Our target was the DUF4105 domain-containing protein from Hyphomicrobiales, and a minibinder was designed against it.

Target sequence: MLNLKITLAALMTMWTLPSSAAEMKYIDKKVRSESVEYAVSLAAEDGELGHAFVIWNRGDDTTNMTIQQVVGFYPQADKSKYEAMFGSSPGEIFDDSGEKPDYVVVVSVNSDAYERARAVFEKWKSSGNYLLGFSDCTTFAAEIGGAIGLKLPSRIFAPYPIEYIKKVGESN
Starting binder, our first incumbent: MSPNATPEDLALLEELLDLLEAGPDDDRTFFAIIIIATEIFKEAGVSPDAIARWKDRQVRLYEAHMRARA

In silico complex, binder last:
């Protein structure tokens, strides 16, 4: 018998993602039954350098209500290409609901893990700096993943965002 | 260096610094060097401020290197 809660988390994520052929890895981190279903997903898009971002899903089985938020961490746009991509600049959370991921790690979680991840997200909303390798888009996604109990591999063997998120999926 | 960084990682860092000195030829190579070196600096206990200053210098050097090739 398929786990209904695992299936629901996957459907919530697929329902609200763009109609793209993203490769997906599903991980079940729930340890108890709850009336509200939660998922936190680490997403990555390929490209010249790529991008990592986070997808938040919450669904209430009793009301059939679903909520999705898609966010990434970016350098502020008024810097030179090299300063924005490689240097230090002020950072900001941005709505990534228009992005088309190439790979997604979907993690079904209980409310306590979800709230830990939300607390990490709130710290990032007030974070001052974008600093490649220390506080960048991949670091943002990774810290959210750590808060929900994912094992986080070193970036030494997977420096690019999509390679790193795939490595996270493979390590869990 | 901190005992948290392994001898293998420090040897890799030395190689990456040599590649930076030689001048990387494209954004993907520069990106990877910066990410990997940053990870090793973090393992070695280098402060965020020191990493940021190092990166700012490397970005300026790389930008100048790429402009000179144009």
């Amino acid at each position: 018998m398929l786990n209904l809660k695992i299936t629901l988390a996957a459907l919530m994520t697929m329902w609200t993602l763009p109609s793209s052929a993203a490769e997906m890895k599903y991980i079940d981190k729930k340890v108890r039954s709850e009336s509200v279903e939660y998922a936190v997903s680490l997403a990555a898009e390929d490209g010249e350098l790529g991008h990592a971002f986070v997808i938040w899903n919450r669904g209430d089985d009793t009301t059939n209500m679903t909520i999705q938020q898609v966010v990434g961490f970016y350098p502020q746009a008024d810097k030179s290409k090299y300063e924005a991509m490689f240097g230090s600049s002020p950072g900001e959370i941005f709505d990534d609901s228009g992005e088309k991921p190439d790979y997604v790690v979907v993690v079904s979680v209980n409310s306590d893990a979800y709230e830990r991840a939300r607390a990490v997200f709130e710290k990032w909303k007030s974070s001052g700096n974008y600093l490649l390798g220390f506080s960048d888009c991949t670091t943002f996604a990774a810290e959210i993943g750590g808060a929900i109990g994912l094992k986080l591999p070193s970036r030494i063997f997977a420096p690019y965002p999509i390679e790193y998120i795939k490595k996270v999926g493979e390590s869990n | 260096m901190s005992p948290n960084a392994t001898p293998e990682d420090l040897a890799l860092l030395e190689e990456l610094l040599d590649l930076l000195e030689a001048g990387p030829d494209d954004d993907r190579t520069f990106f990877a060097i910066i990410i990997i070196a940053t990870e090793i600096f973090k393992e070695a206990g280098v402060s965020p401020d020191a990493i940021a200053r190092w990166k700012d210098r490397q970005v300026r050097l790389y930008e100048a290197h790429m402009r000179a090739r144009a």

Every structure and every outcome here was computed, not measured, so experiments could well disagree.

## Mutant 1: F31R with Y62F

Two edits came together. F31 sat on the binder's helix 2, packed against the target's L49, F86, L132, Y160 and P161. Y62, on helix 3, packed against the target's Y82. Against the target, the double mutant was predicted to perform far worse than the incumbent, which stayed in place. The model gave no pose firm enough to read new contacts from. A likely reason is that F31R put a charge into a greasy pocket, but the pair can't be separated.

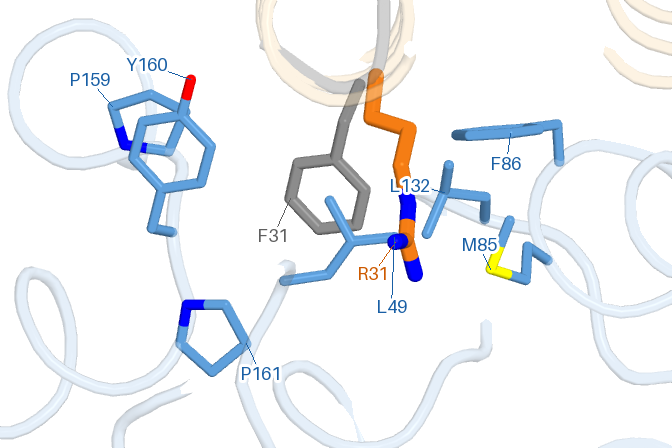
Close-up of F31R laid onto the earlier design's pose, old side chain gray, new one orange, and target residues including F86, L132 and Y160 blue. These views use one predicted model apiece and draw its polar contacts as dashes; only those that persist from model to model count as bonds in the text.

## Mutant 2: I40M

I40, also on helix 2, packed against the target's I156. The edit swapped one hydrophobic side chain for a longer, unbranched one. I40M in the binder was predicted to weaken binding to the target, plainly though not drastically, and the incumbent stayed. M40 still packed against I156, so the contacts don't explain the loss.

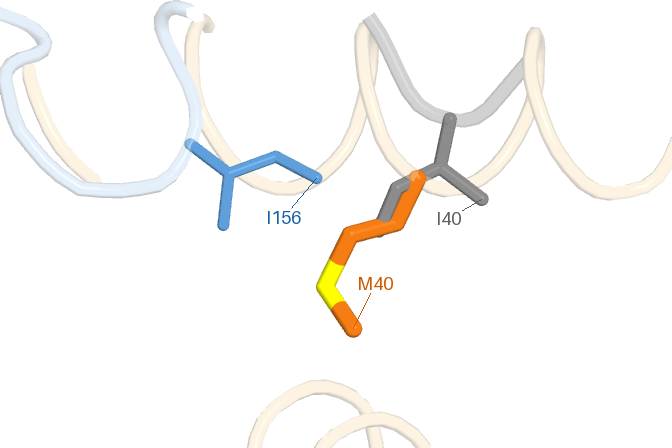
Close-up of I40M beside the target's I156.

## Mutant 3: R28I

R28 sits near the start of helix 2. Its side chain hydrogen-bonded to the backbone of the target's E48 and packed on E48 and Y160, while its own backbone made a hydrogen bond to Y160. R28I, predicted call: much worse. The incumbent held. Again there was no trustworthy pose, so we can't list what I28 touched. Isoleucine has no polar group to replace the arginine side chain's hydrogen bond, which probably mattered.

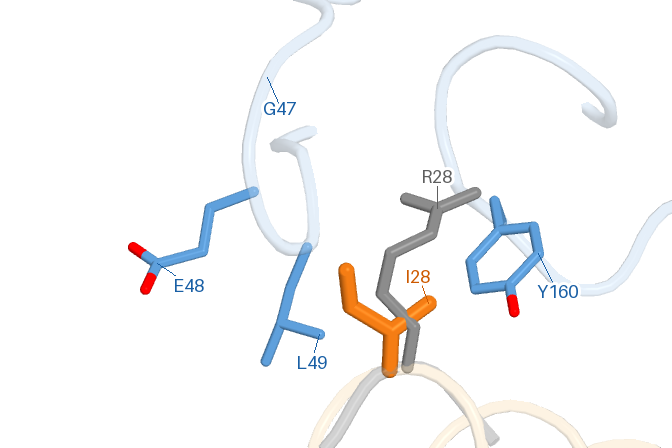
Close-up of R28I near the target's G47, E48, L49 and Y160.

## Mutant 4: K55Q

K55, on helix 3, packed against the target's L131. The edit traded a long charged side chain for a shorter, neutral, polar one. Against the target, the K55Q mutant was predicted to perform better than the incumbent, and so replaced it. Q55 now hydrogen-bonded to the backbone of L132. Nearby, the binder's I51 picked up L131, and K42 moved its hydrogen bond from the backbone of G133 to that of F134. The new bond at L132 may account for some of the gain.

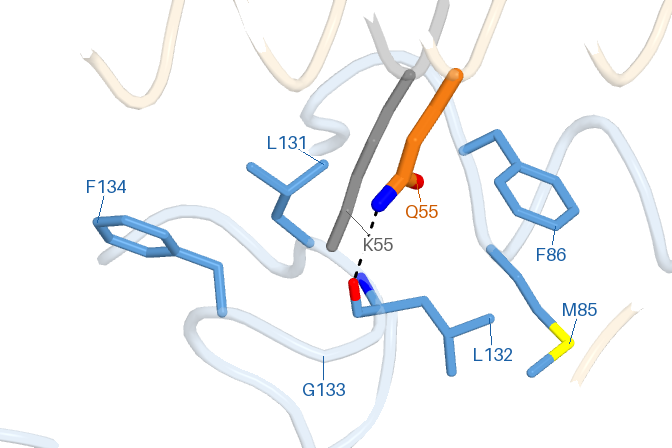
Close-up of K55Q near the target's F86, L131 and L132.

## Mutant 5: I34H with Y62M

On the new incumbent, I34 of helix 2 packed against the target's F86, and Y62 of helix 3 against Y82. Both were edited at once. The pair was predicted to weaken binding to the target severely, so the incumbent stayed. H34 hydrogen-bonded to the backbone of F86 and packed on L132; M62 kept Y82. K42 lost its bond to the F134 backbone. Histidine's polarity may sit badly among hydrophobic neighbors, but we can't say which edit did the harm.

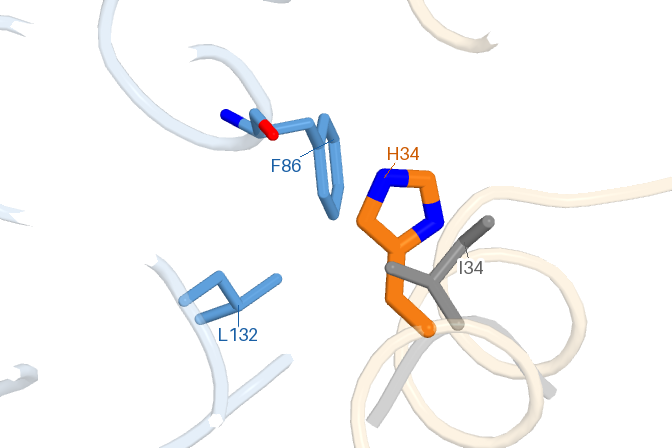
Close-up of I34H beside the target's F86 and L132.

## Mutant 6: A52S

A52, on helix 3, packed against the target's G87 and L131. Serine is nearly as small, but polar. A52S, predicted call: no real difference, and the incumbent was kept. S52 still packed on L131 but no longer on G87, and K42 lost its hydrogen bond to the F134 backbone. The small change in size probably explains why so little shifted.

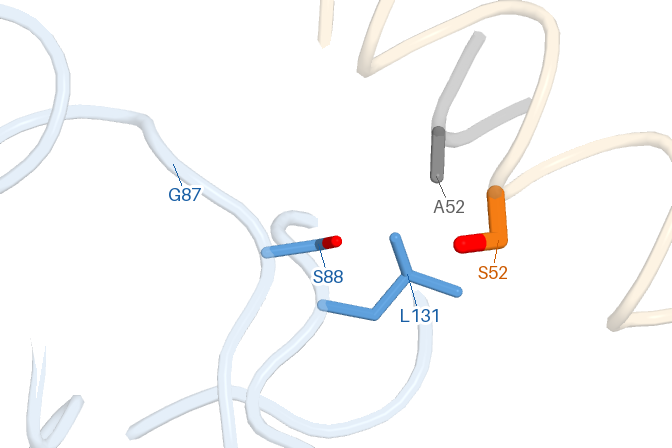
Close-up of A52S near the target's G87, S88 and L131.

## Mutant 7: I51S

One position back on helix 3, I51 packed against the target's L131 and F134. This edit cut a bulky hydrophobic side chain down to a small polar one. Against the target, the I51S mutant was predicted to perform far worse than the incumbent, which remained. S51 only grazed F134. The binder's P48 also lost F134, and A52 lost L131. E39, K42 and E43 gained hydrogen bonds, yet the prediction still fell. Lost hydrophobic contact is the likely reason.

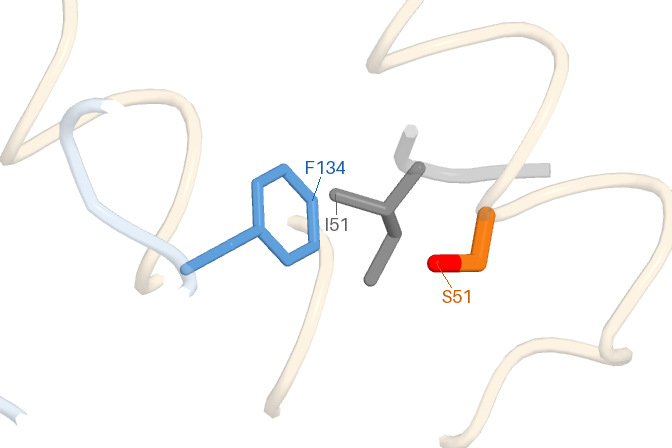
Close-up of I51S at the target's F134, with the old binder laid onto the new pose.

## Mutant 8: R28E

Back to position 28. In this incumbent, the R28 side chain hydrogen-bonded to the backbone of the target's G47 and E48 and packed on E48 and Y160. The edit reversed its charge. R28E in the binder was predicted to weaken binding to the target badly, so the incumbent stayed. E28 kept the backbone hydrogen bond to Y160 and some packing there, but lost the side chain's bonds to the loop. A negative charge near the target's E48 would also be expected to repel.

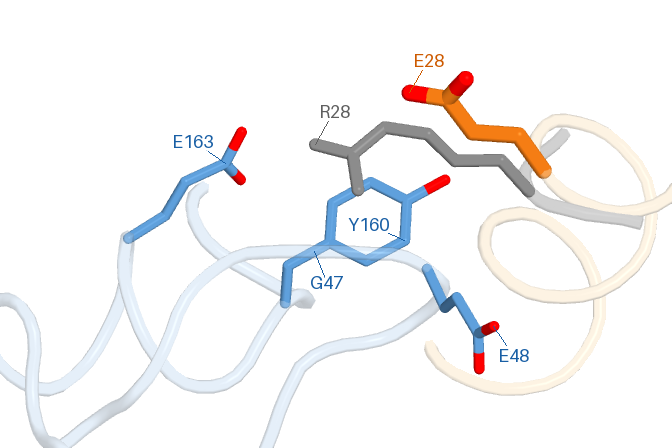
Close-up of R28E near the target's G47, E48, Y160 and E163.

## Mutant 9: A52N

Position 52 again, where alanine packed on the target's G87 and L131. Asparagine is larger and polar. A52N, predicted call: no clear difference. The incumbent stayed. N52 kept L131 and gained a hydrogen bond to S88, while the contact with G87 went. The new bond may simply have offset what was lost.

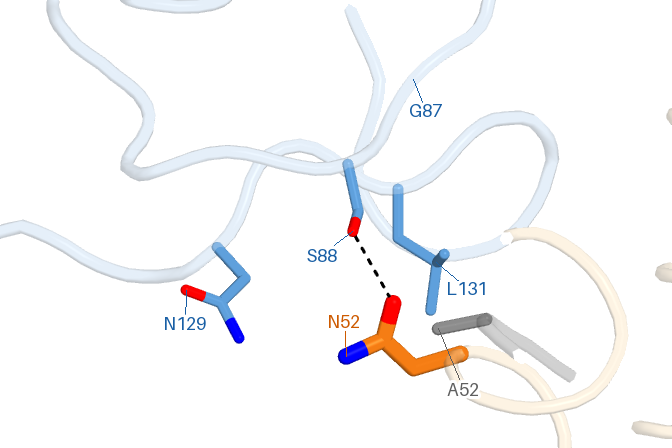
Close-up of A52N near the target's G87, S88, N129 and L131.

## Mutant 10: R28W

Here the arginine that held the target's G47 and E48 backbone became a large aromatic. Against the target, the R28W mutant was predicted to perform worse than the incumbent, though without the collapse seen for isoleucine or glutamate. The incumbent stayed. W28 packed on E48, L49 and Y160, and kept the backbone hydrogen bond to Y160. Its bulk probably recovered some contact, but not the side chain's hydrogen bonds to the loop.

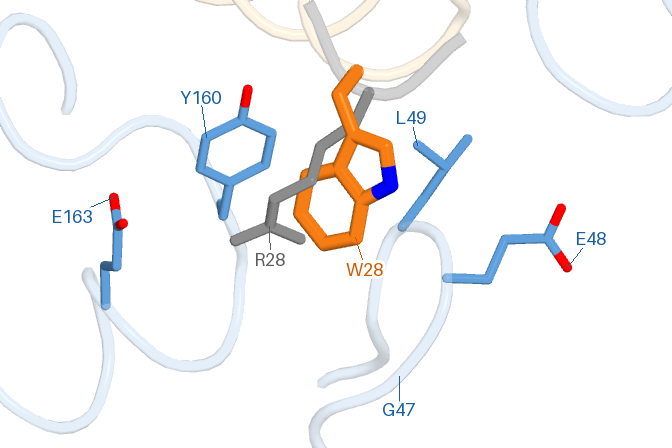
Close-up of R28W near the target's G47, E48, L49, Y160 and E163.

## Mutant 11: F30W with Q55K

F30, on helix 2, packed against the target's F86. Q55 was hydrogen-bonded to the backbone of L132, and this edit put the original lysine back. Together, the two were predicted to leave binding to the target about as it was, and the incumbent stayed. W30 packed on M85 instead. K55 kept the bond to L132 and packed on L131 and L132. That the lysine could return at so little predicted cost makes the earlier gain from K55Q look less secure, though F30W may have masked a loss.

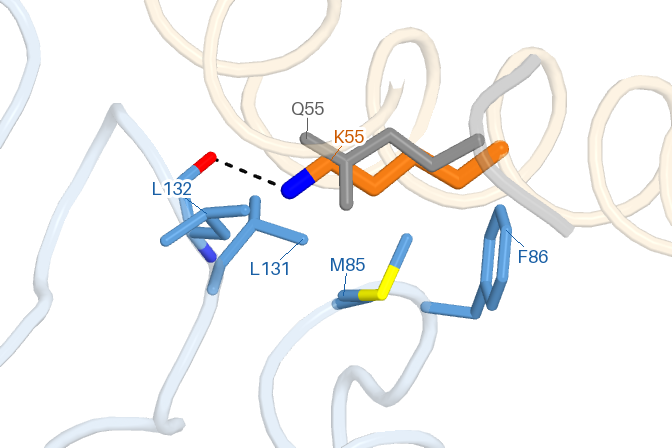
Close-up of Q55K near the target's M85, F86, L131 and L132.

## Mutant 12: E39W with V59M

E39, on helix 2, packed against the target's I156; V59, on helix 3, against Y82 and F86. E39W, V59M, predicted call: no real difference. The incumbent held. W39 spread over S154, R155 and I156, while M59 kept F86 but lost Y82. The binder's D9 and L12 also reached I156, and Q55 bonded to the backbone of G87. The contacts don't show why all this added nothing.

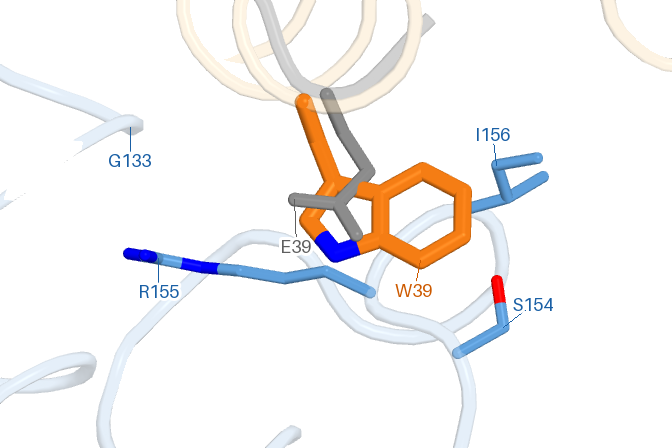
Close-up of E39W near the target's G133, S154, R155 and I156.

## Mutant 13: I35V with E43R

I35, on helix 2, packed against the target's L132, G133, R155 and P159. E43, near that helix's end, made only slight contact with S154 and I156. Against the target, this double mutant was predicted to perform better than the incumbent, and took its place. V35 kept all its contacts but R155. R43 hydrogen-bonded to S154 and packed on I156. Arginine's longer reach may have helped, but the edits were never tested apart.

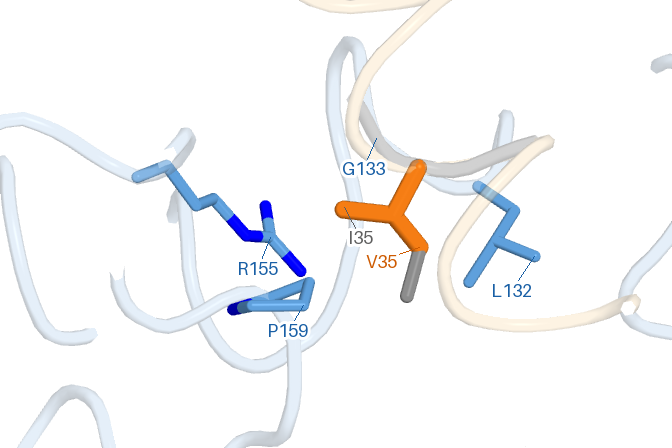
Close-up of I35V near the target's L132, G133, R155 and P159, with the old binder laid onto the new pose.

## Mutant 14: F30W

This time F30W came alone, replacing the phenylalanine packed on the target's F86. F30W in the binder was predicted to leave binding to the target essentially unchanged, and the incumbent stayed. W30 still packed on F86. One aromatic had replaced another, which probably explains the tie.

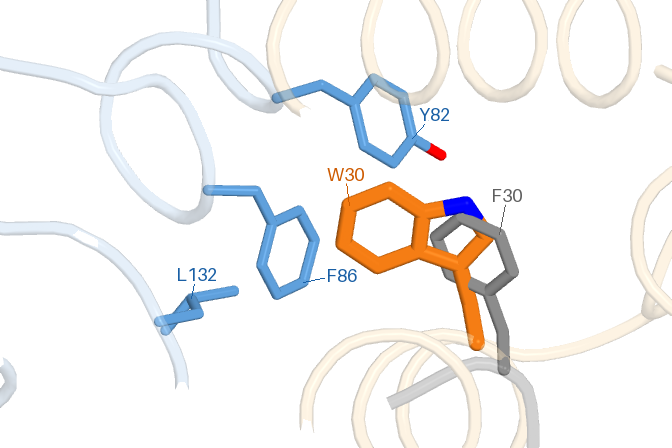
Close-up of F30W near the target's Y82, F86 and L132.

## Mutant 15: R28F

R28 still hydrogen-bonded to the E48 backbone through its side chain and to Y160 through its own backbone. R28F, predicted call: far worse. The incumbent stayed. No reliable pose emerged, so F28's contacts are unknown. Like isoleucine, phenylalanine can't replace the side chain's hydrogen bond.

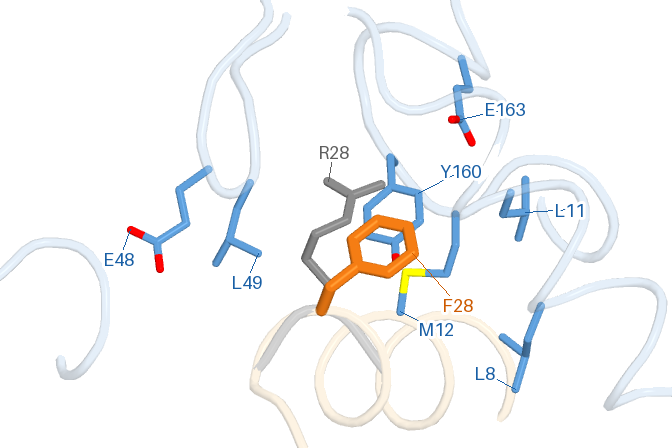
Close-up of R28F laid onto the earlier design's pose, near the target's E48, L49 and Y160.

## Mutant 16: T38V

T38, midway along helix 2, packed against the target's G133 and F134. Valine is similar in size but lacks the hydroxyl. Against the target, the T38V mutant was predicted to perform better than the incumbent, and replaced it. V38 touched the same two residues. Q55 gained a hydrogen bond to the F86 backbone, while I40 lost I156 and K42 lost its bond to the F134 backbone. A less polar side chain probably suits F134 better.

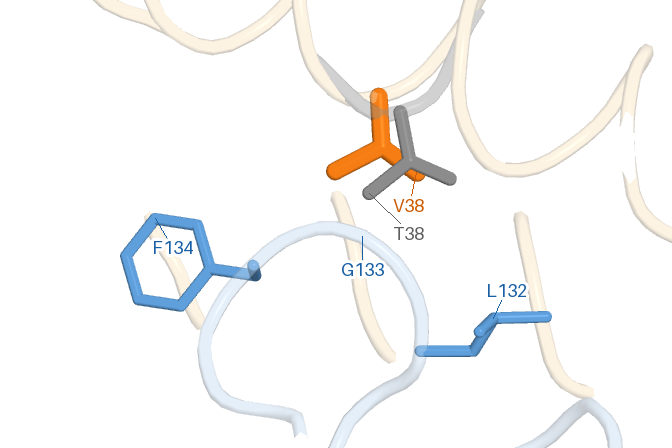
Close-up of T38V near the target's L132, G133 and F134.

## Where the design ended up

That last mutant was the best overall, predicted to be far better than the start. It carries I35V, T38V, E43R and K55Q.

Final binder sequence: MSPNATPEDLALLEELLDLLEAGPDDDRTFFAIIVIAVEIFKRAGVSPDAIARWQDRQVRLYEAHMRARA

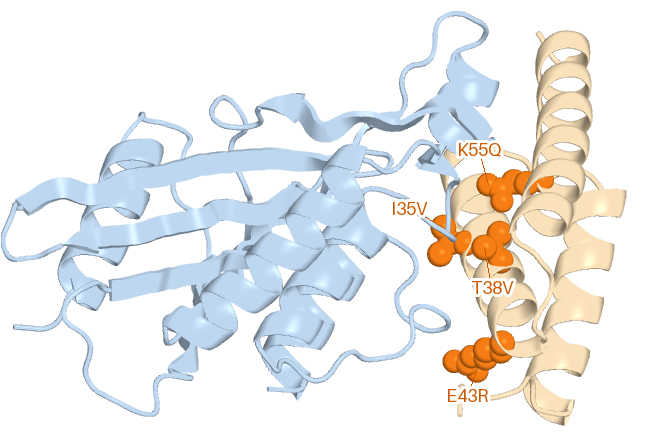
The whole final complex, target pale blue and binder pale orange, with the side chains that differ from the start as orange spheres.

## What this target wants

The predictions favor a hydrophobic face on helices 2 and 3, set against the target's F86, L131, L132, F134 and Y160. At 51, keep a bulky hydrophobic: serine was predicted to cost a lot. At 38, valine was favored over threonine, and at 40, isoleucine over methionine. Polar or charged replacements at 31 and 34 look risky, though each was tried only alongside a change at Y62.

Position 28 wants arginine. Isoleucine, glutamate, tryptophan and phenylalanine were all predicted to be worse, tryptophan least severely. What they share is the loss of the side chain's hydrogen bonding to the target's loop at E48.

At 55, a side chain that can bond to the L132 backbone seems useful. Glutamine was favored, but only tentatively over lysine. Valine at 35 with arginine at 43 was favored as a pair. Position 30 accepted either aromatic, and 52 took alanine, serine or asparagine with little predicted change.

So, above all, avoid removing the arginine at 28 or hollowing out the hydrophobic contact at 51.